# A nanobody against a DUF3006 domain-containing protein

The starting design was a 125-residue nanobody set against a DUF3006 domain-containing protein from Lachnospiraceae. Nothing was tested at the bench: all structures and effects on binding are computed predictions.

Target sequence, possibly one domain of the protein: MNIAEGTMAVIDRIEDGIVTVELEDETIVHWKKEEMPEGIKEGYVLCYQKGQWVIDMAAYEKRKREIEEMLFDFFD

Starting nanobody: QVQLVESGGGVVQPGRSLRLSCAASGSISRFVGIGWYRQAPGKQRELVASIIIISDITNYADSVKGRFTISRDNSKNTMYLQMNSLKPEDTAVYYCYAVRGPPFKYDSSNAKEYWGQGTQVTVSS

Numbering runs sequentially along each chain, without an antibody scheme.

The nanobody covered two target surfaces. Along the helical stretch from Tyr60 to Phe74, it placed Ile54, Val32, Ile52, Tyr106 and Val99, while its Leu47, Ser50 and Tyr97 gathered around the target's Phe75. On the strand side, binder Phe104 in CDR3 lay against Met8, Ala9, Val10 and Val45, and binder Arg30 formed a salt bridge with Glu22.

Each mutant was made from, and compared with, the best design so far, called the reference. Mutated residues always belong to the binder.

## Arginine 100 to tyrosine, phenylalanine 104 to tryptophan, serine 108 to leucine

Together, these CDR3 mutations were a predicted setback for binding. Position 100 had no steady contact either way, and Leu108 added the target's Met70 and Leu71 to Phe74. Trp104 reached target Leu23 but left Val45 and Arg63, and binder Tyr106 lost its hydrogen bond to Arg63. The larger ring may have fitted poorly, though it was not tested alone.

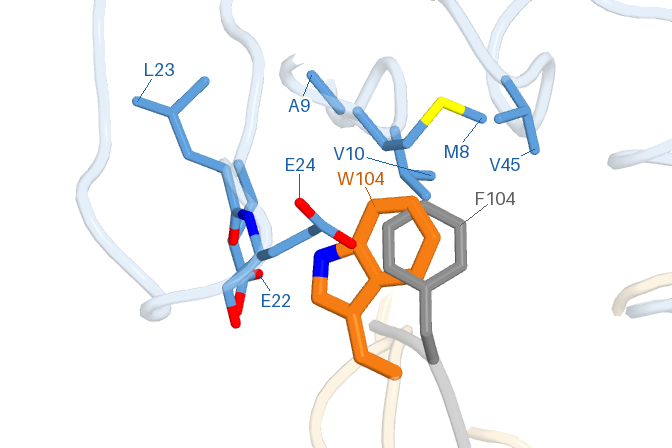
Phenylalanine 104 to tryptophan near Met8, Val10, Leu23 and Val45, with the old side chain gray, the new one orange and target residues blue. In every panel, a dashed line is a polar contact in that particular model; the text goes by what most predictions agree on, which may be fewer bonds.

## Serine 29 to glycine

Benchmarked against the reference, the glycine mutant ranked about equally for predicted binding and was not kept. Both residues only grazed the target's Asp12, suggesting that this CDR1 hydroxyl contributed little here.

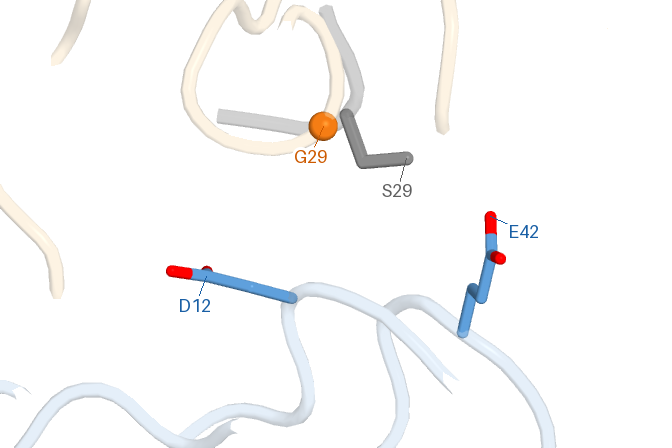
Serine 29 to glycine beside target Asp12 and Glu42.

## Serine 50 to tryptophan, proline 103 to tyrosine, lysine 105 to histidine

With these mutations, the nanobody was expected to bind less strongly. Trp50 in CDR2 met the target's Phe75, as serine had. In CDR3, Tyr103 gained Val10 and a hydrogen bond to Glu22 but left Glu24 and Glu26, while His105 lost a faint touch on Glu66. Replacing proline may have loosened the loop, although any of the three could have been responsible.

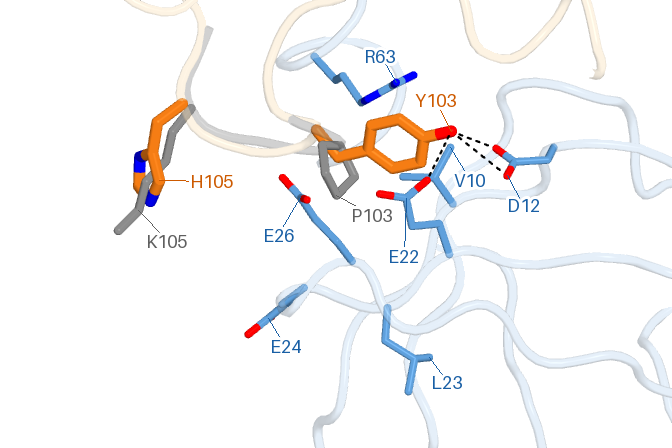
Proline 103 to tyrosine and lysine 105 to histidine, with target Val10, Glu22, Glu24, Glu26 and Arg63.

## Phenylalanine 104 to arginine

Introduced alone, arginine 104 was a setback for modelled binding. The phenyl ring had covered the target's Met8, Ala9, Val10 and Val45; arginine abandoned them and merely brushed Glu24, Arg63 and Glu66. A charged group is costly to bury against nonpolar strands, and the nearby glutamates apparently offered no adequate compensation.

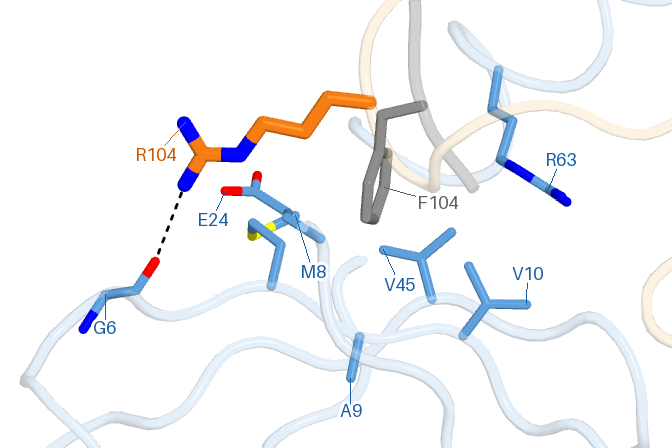
Phenylalanine 104 to arginine, with target Met8, Ala9, Val10, Glu24, Val45 and Arg63.

## Arginine 30 to serine, isoleucine 54 to tyrosine, arginine 100 to asparagine

This mutant ranked below the reference for predicted binding. Ser30 in CDR1 lost the salt bridge to the target's Glu22 and the packing on Ile28. Tyr54 in CDR2 kept Ile67 but exchanged Tyr60 and Lys64 for Gly43, and position 100 still had no steady partner. Either set of losses could have mattered.

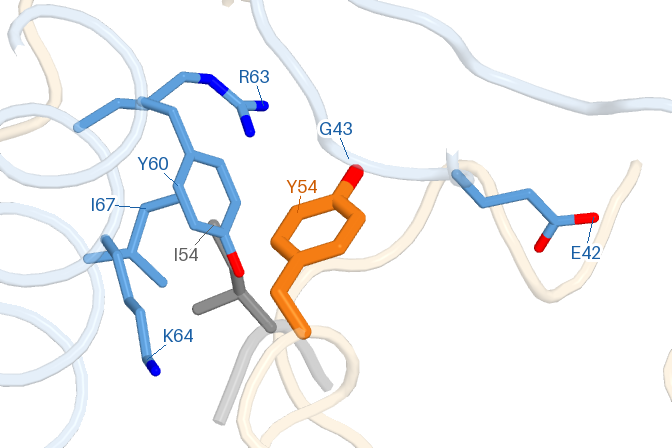
Isoleucine 54 to tyrosine among target Gly43, Tyr60, Lys64 and Ile67.

## Tyrosine 106 to phenylalanine

With phenylalanine at position 106, the nanobody was predicted to bind more strongly, and this mutant became the reference. The CDR3 tyrosine had hydrogen-bonded to the target's Arg63 and packed on Arg63, Glu66, Ile67 and Met70. Phenylalanine retained only Met70, so the contacts did not explain the gain. Possibly the hydroxyl had cost more to strip of water than its bond repaid.

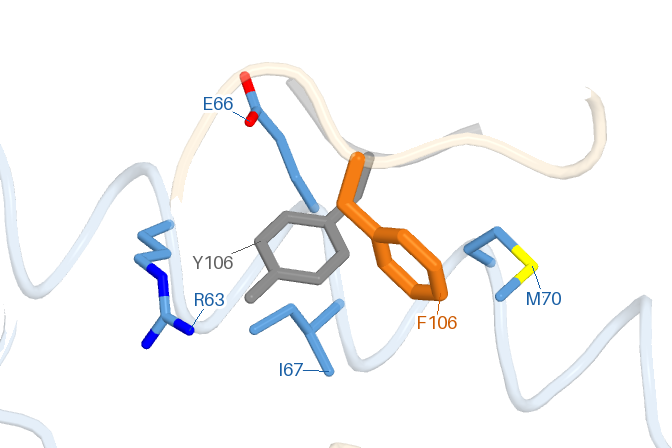
Tyrosine 106 to phenylalanine against target Arg63, Glu66, Ile67 and Met70.

## Isoleucine 54 to glutamate

In this binder, glutamate 54 was a predicted setback. It stayed against the target's Lys64 and reached Gly43, but left Tyr60 and Ile67, and binder Arg30 lost its salt bridge to Glu22. The site seemed to favor a branched hydrocarbon, even with a positive lysine close by.

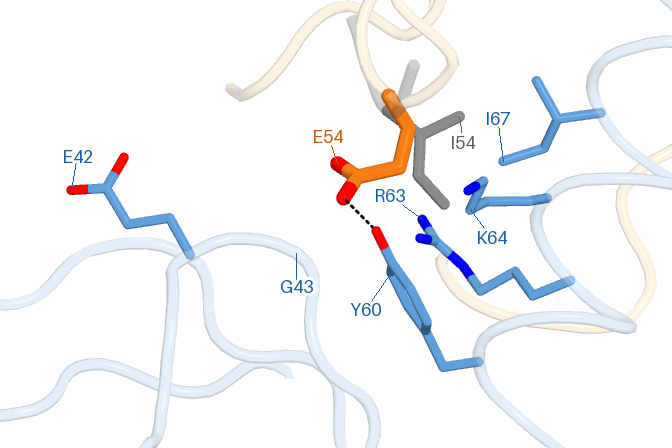
Isoleucine 54 to glutamate, with target Gly43, Tyr60, Lys64 and Ile67.

## Proline 103 to tryptophan, phenylalanine 104 to tyrosine, phenylalanine 106 to tyrosine

Against the reference, this mutant ranked far lower for computed binding. Trp103 spread over the target's Met8, Ala9 and Val10 and hydrogen-bonded to the backbone of Glu22 and Leu23, but lost the backbone bond to Arg63. Tyr104 touched only Met8 and Ala59, and Tyr106 barely met the helix. Tryptophan appeared to have displaced its neighbor, although the mutant also reversed the earlier favorable mutation at 106.

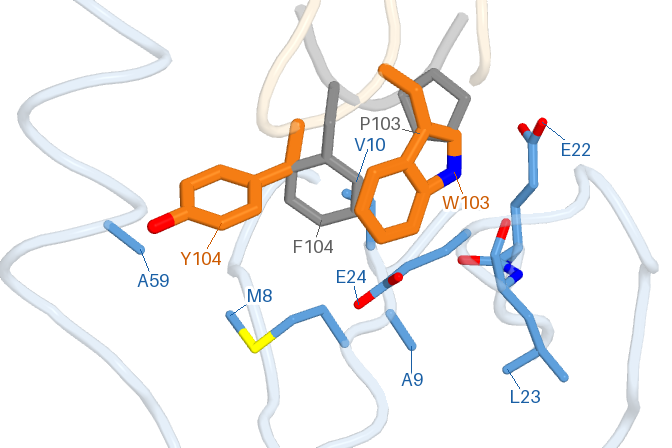
Proline 103 to tryptophan and phenylalanine 104 to tyrosine, with target Met8, Val10, Glu22, Leu23 and Ala59.

## Serine 29 to tyrosine, glycine 33 to aspartate, arginine 100 to glycine

So mutated, the nanobody was expected to bind far less strongly, and it could not be placed reliably on the target. In the current reference, Ser29 hydrogen-bonded to the target's Glu42 and Asp12 backbone, Gly33 grazed Leu71, and Arg100 grazed Glu22 and Glu26. Added bulk, a charge beside leucine or a looser CDR3 might each have contributed.

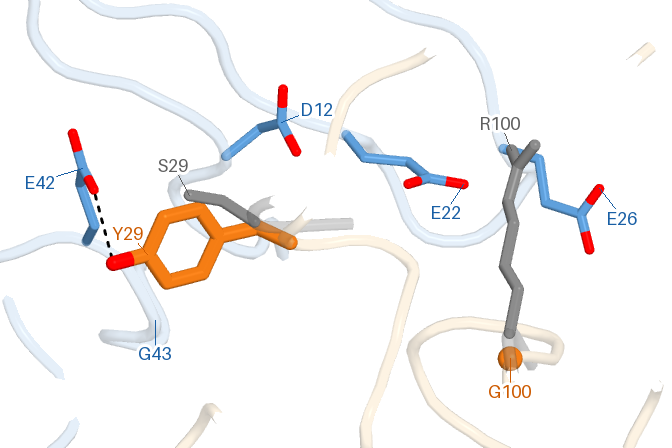
Serine 29 to tyrosine and arginine 100 to glycine, with target Asp12, Glu22, Glu26 and Glu42.

## Arginine 30 to asparagine, isoleucine 57 to glutamine, proline 103 to glycine

This combination was a setback for predicted binding. Asn30 gave up the salt bridge to the target's Glu22 and barely reached Asp12, while Gln57 in CDR2 lost a marginal contact with Glu68. Gly103 kept the backbone hydrogen bond to Arg63 but none of proline's packing on Val10, Glu22, Glu24 and Glu26. The smaller residues plausibly left the strand side poorly covered.

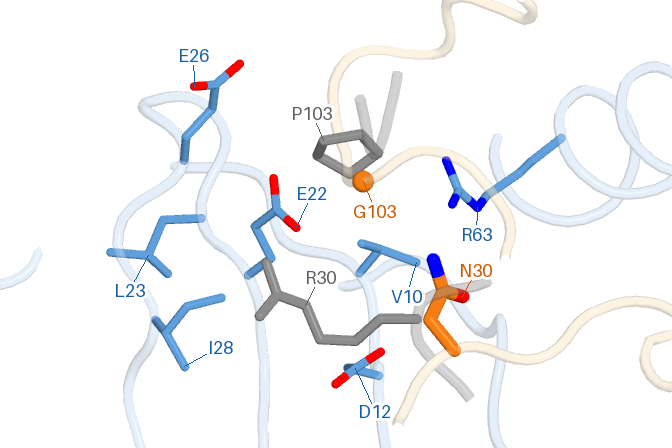
Proline 103 to glycine and arginine 30 to asparagine, with target Val10, Asp12, Glu22, Glu26 and Arg63.

## Valine 32 to asparagine, glycine 101 to serine, serine 108 to proline

This mutant ranked higher for predicted binding and became the reference, carrying all three mutations forward alongside Phe106. Asn32 in CDR1 kept the target's Ile67 and Leu71 and added Met70, which Ser101 in CDR3 also reached. Pro108 packed on Asp73 and Phe74, where serine had only brushed Met70.

Elsewhere, binder Tyr37 gained a hydrogen bond to the Phe74 backbone, and Arg30 switched its salt bridge from Glu22 to Asp12. Fuller coverage of the helix and a stiffer CDR3 may have helped, but no single mutation could be credited.

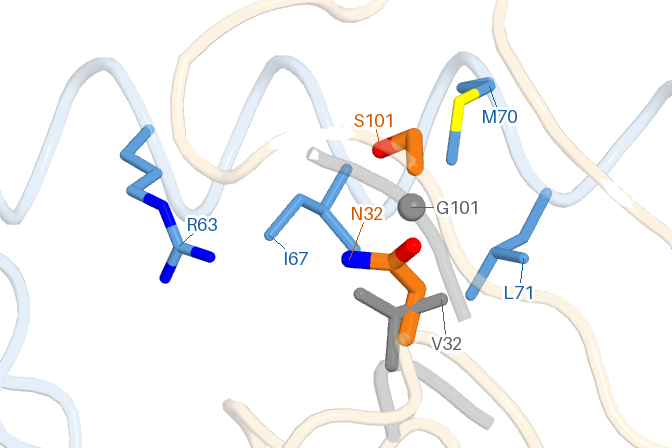
Valine 32 to asparagine and glycine 101 to serine, beside target Ile67, Met70 and Leu71.

## Glycine 33 to glutamate, isoleucine 52 to valine, tyrosine 97 to phenylalanine

With these mutations, the nanobody was modelled to bind less strongly. Glu33 in CDR1 pressed against the target's Leu71 and Phe75, which glycine had scarcely touched. Val52 kept Leu71 but lost Glu68, and both Phe97 and the unchanged Ser50 lost Phe75. A carboxylate intruding on this nonpolar surface was one plausible cause, and lost packing another.

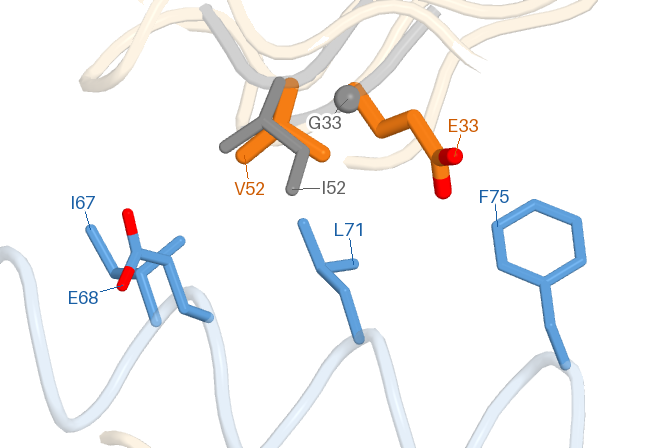
Isoleucine 52 to valine and glycine 33 to glutamate, with target Glu68, Leu71 and Phe75.

## Valine 99 to tryptophan

Introduced into CDR3, tryptophan 99 was a predicted setback for binding. It kept valine's contacts with the target's Leu71 and Phe74 and added Met70, but binder Asn32 lost both Met70 and Leu71. The large ring seemed to take space that its neighbor had already been using.

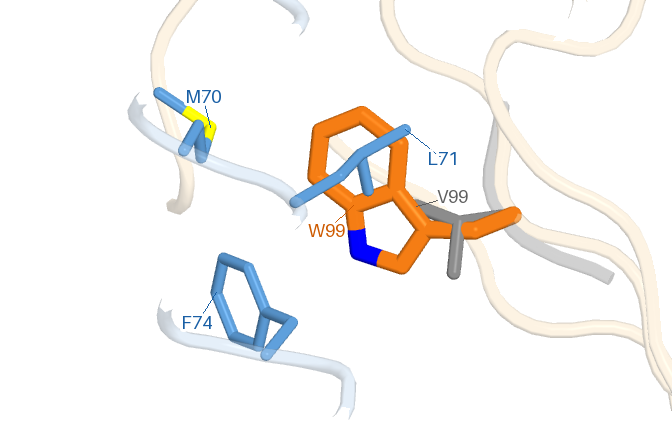
Valine 99 to tryptophan against target Met70, Leu71 and Phe74.

## Serine 50 to alanine

The alanine mutant ranked below the reference for computed binding. It packed on the target's Phe75 just as serine had, so the local contacts gave no explanation. Farther away, binder Arg30 lost its salt bridge to Asp12 and binder Ser55 left Lys64, perhaps reflecting a small shift in pose.

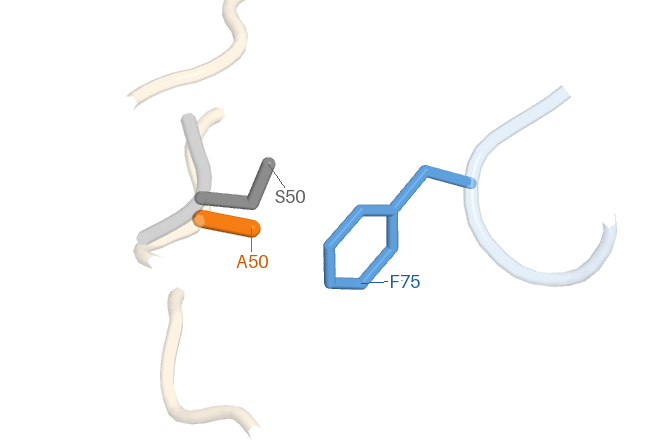
Serine 50 to alanine beside target Phe75.

## Serine 50 to arginine

With arginine at position 50, the nanobody was expected to bind about as strongly, and the reference stayed unchanged. Arginine retained the target's Phe75, which binder Tyr37 now touched too. Its long side chain can lie along an aromatic ring, so small size was apparently not required here.

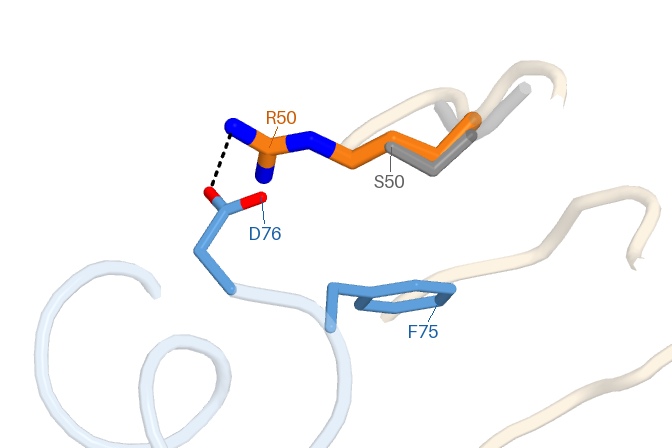
Serine 50 to arginine near target Phe75 and Asp76.

## Glutamate 113 to lysine

This charge reversal in CDR3 was a setback for predicted binding. Both side chains packed on the target's Phe74, and the only contact lost was between binder Ser55 and Lys64. The contacts left the result unexplained, but showed that an acidic target need not reward added positive charge.

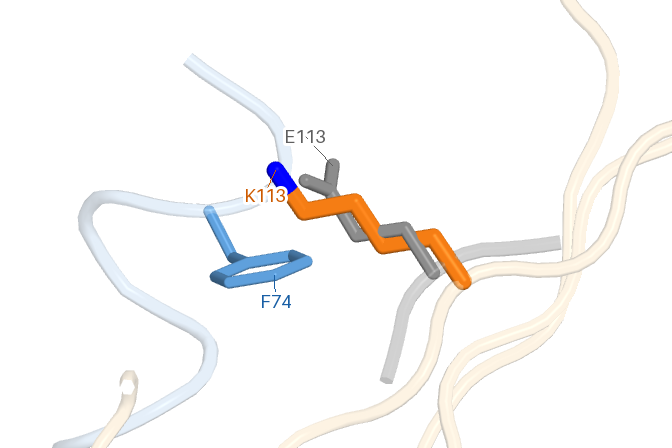
Glutamate 113 to lysine beside target Phe74.

## Asparagine 32 to tyrosine

Compared with the reference, the tyrosine mutant ranked lower for modelled binding. It touched the same target residues, Ile67, Met70 and Leu71, while binder Ile54 left Arg63 and Arg30 swung from Asp12 back to Glu22. The ring probably added bulk where compact residues had sufficed.

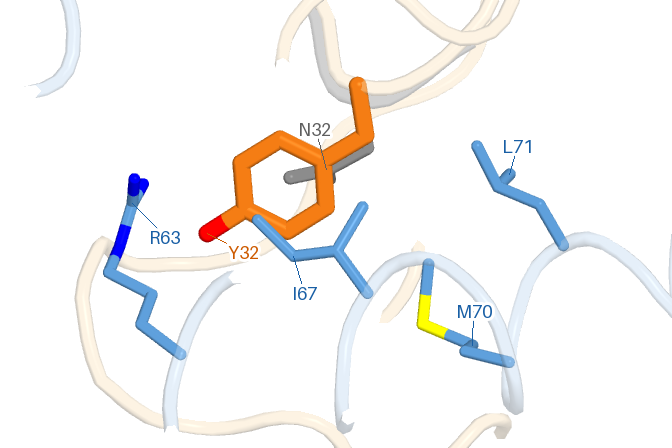
Asparagine 32 to tyrosine against target Ile67, Met70 and Leu71.

## Phenylalanine 106 to tryptophan

With tryptophan 106, the nanobody was predicted to bind less strongly. In this reference, phenylalanine packed on the target's Arg63, Glu66 and Ile67. Tryptophan reached nothing further, and binder Arg30 lost its salt bridge to Asp12. Taken with the tyrosine comparison, this suggested a preference for a plain ring without a polar group.

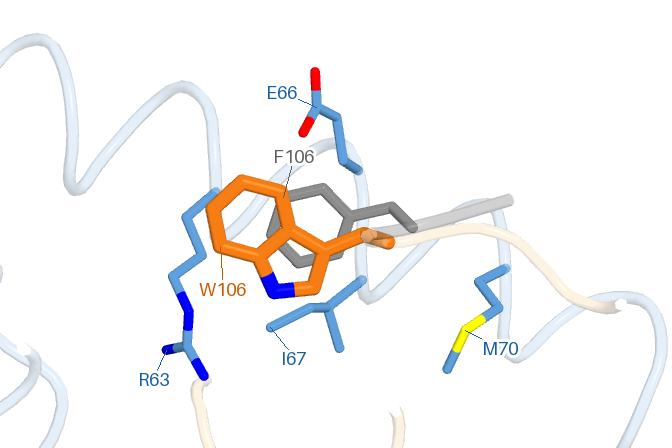
Phenylalanine 106 to tryptophan, with target Arg63, Glu66, Ile67 and Met70.

## The final design

The best design combined valine 32 to asparagine, glycine 101 to serine, tyrosine 106 to phenylalanine and serine 108 to proline. It ranked far above the start for predicted binding, with a confidently modelled interface.

Final nanobody: QVQLVESGGGVVQPGRSLRLSCAASGSISRFNGIGWYRQAPGKQRELVASIIIISDITNYADSVKGRFTISRDNSKNTMYLQMNSLKPEDTAVYYCYAVRSPPFKFDPSNAKEYWGQGTQVTVSS

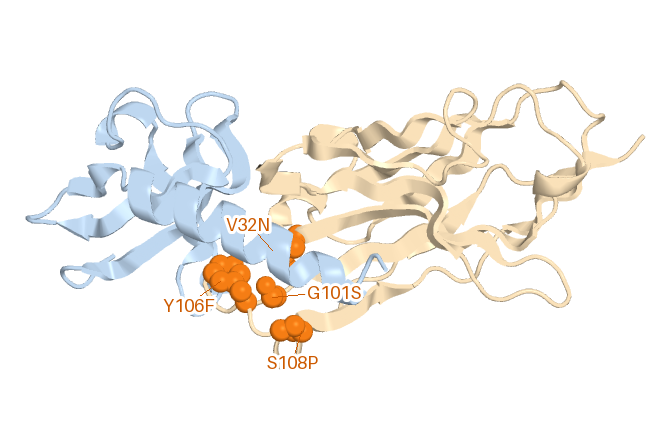
The final complex, with the target pale blue, the binder pale orange and side chains differing from the start as orange spheres.

## What the target wants from a binder

On the strand side, the predictions favored binder Phe104 over the nonpolar patch of Met8, Ala9, Val10 and Val45. They also favored keeping Pro103 beside it and Arg30 within reach of the target's Asp12 or Glu22, although those two were replaced only in combinations.

Along the helix, they favored hydrophobic side chains of moderate size: Ile54 against the target's Tyr60 and Ile67, Phe106 against Arg63 through Ile67, and Val99 against Leu71 and Phe74. Binder Asn32, Ser101 and Pro108 were favored as a set, covering Met70 and Phe74. Serine or arginine at binder position 50 suited the target's Phe75, and glutamate at 113 was preferred to lysine.

The predictions argued against arginine at 104, glutamate at 54, alanine at 50, and larger rings at 32, 99 and 106. Throughout, they favored side chains that fitted alongside their neighbors over those that simply reached more of the target.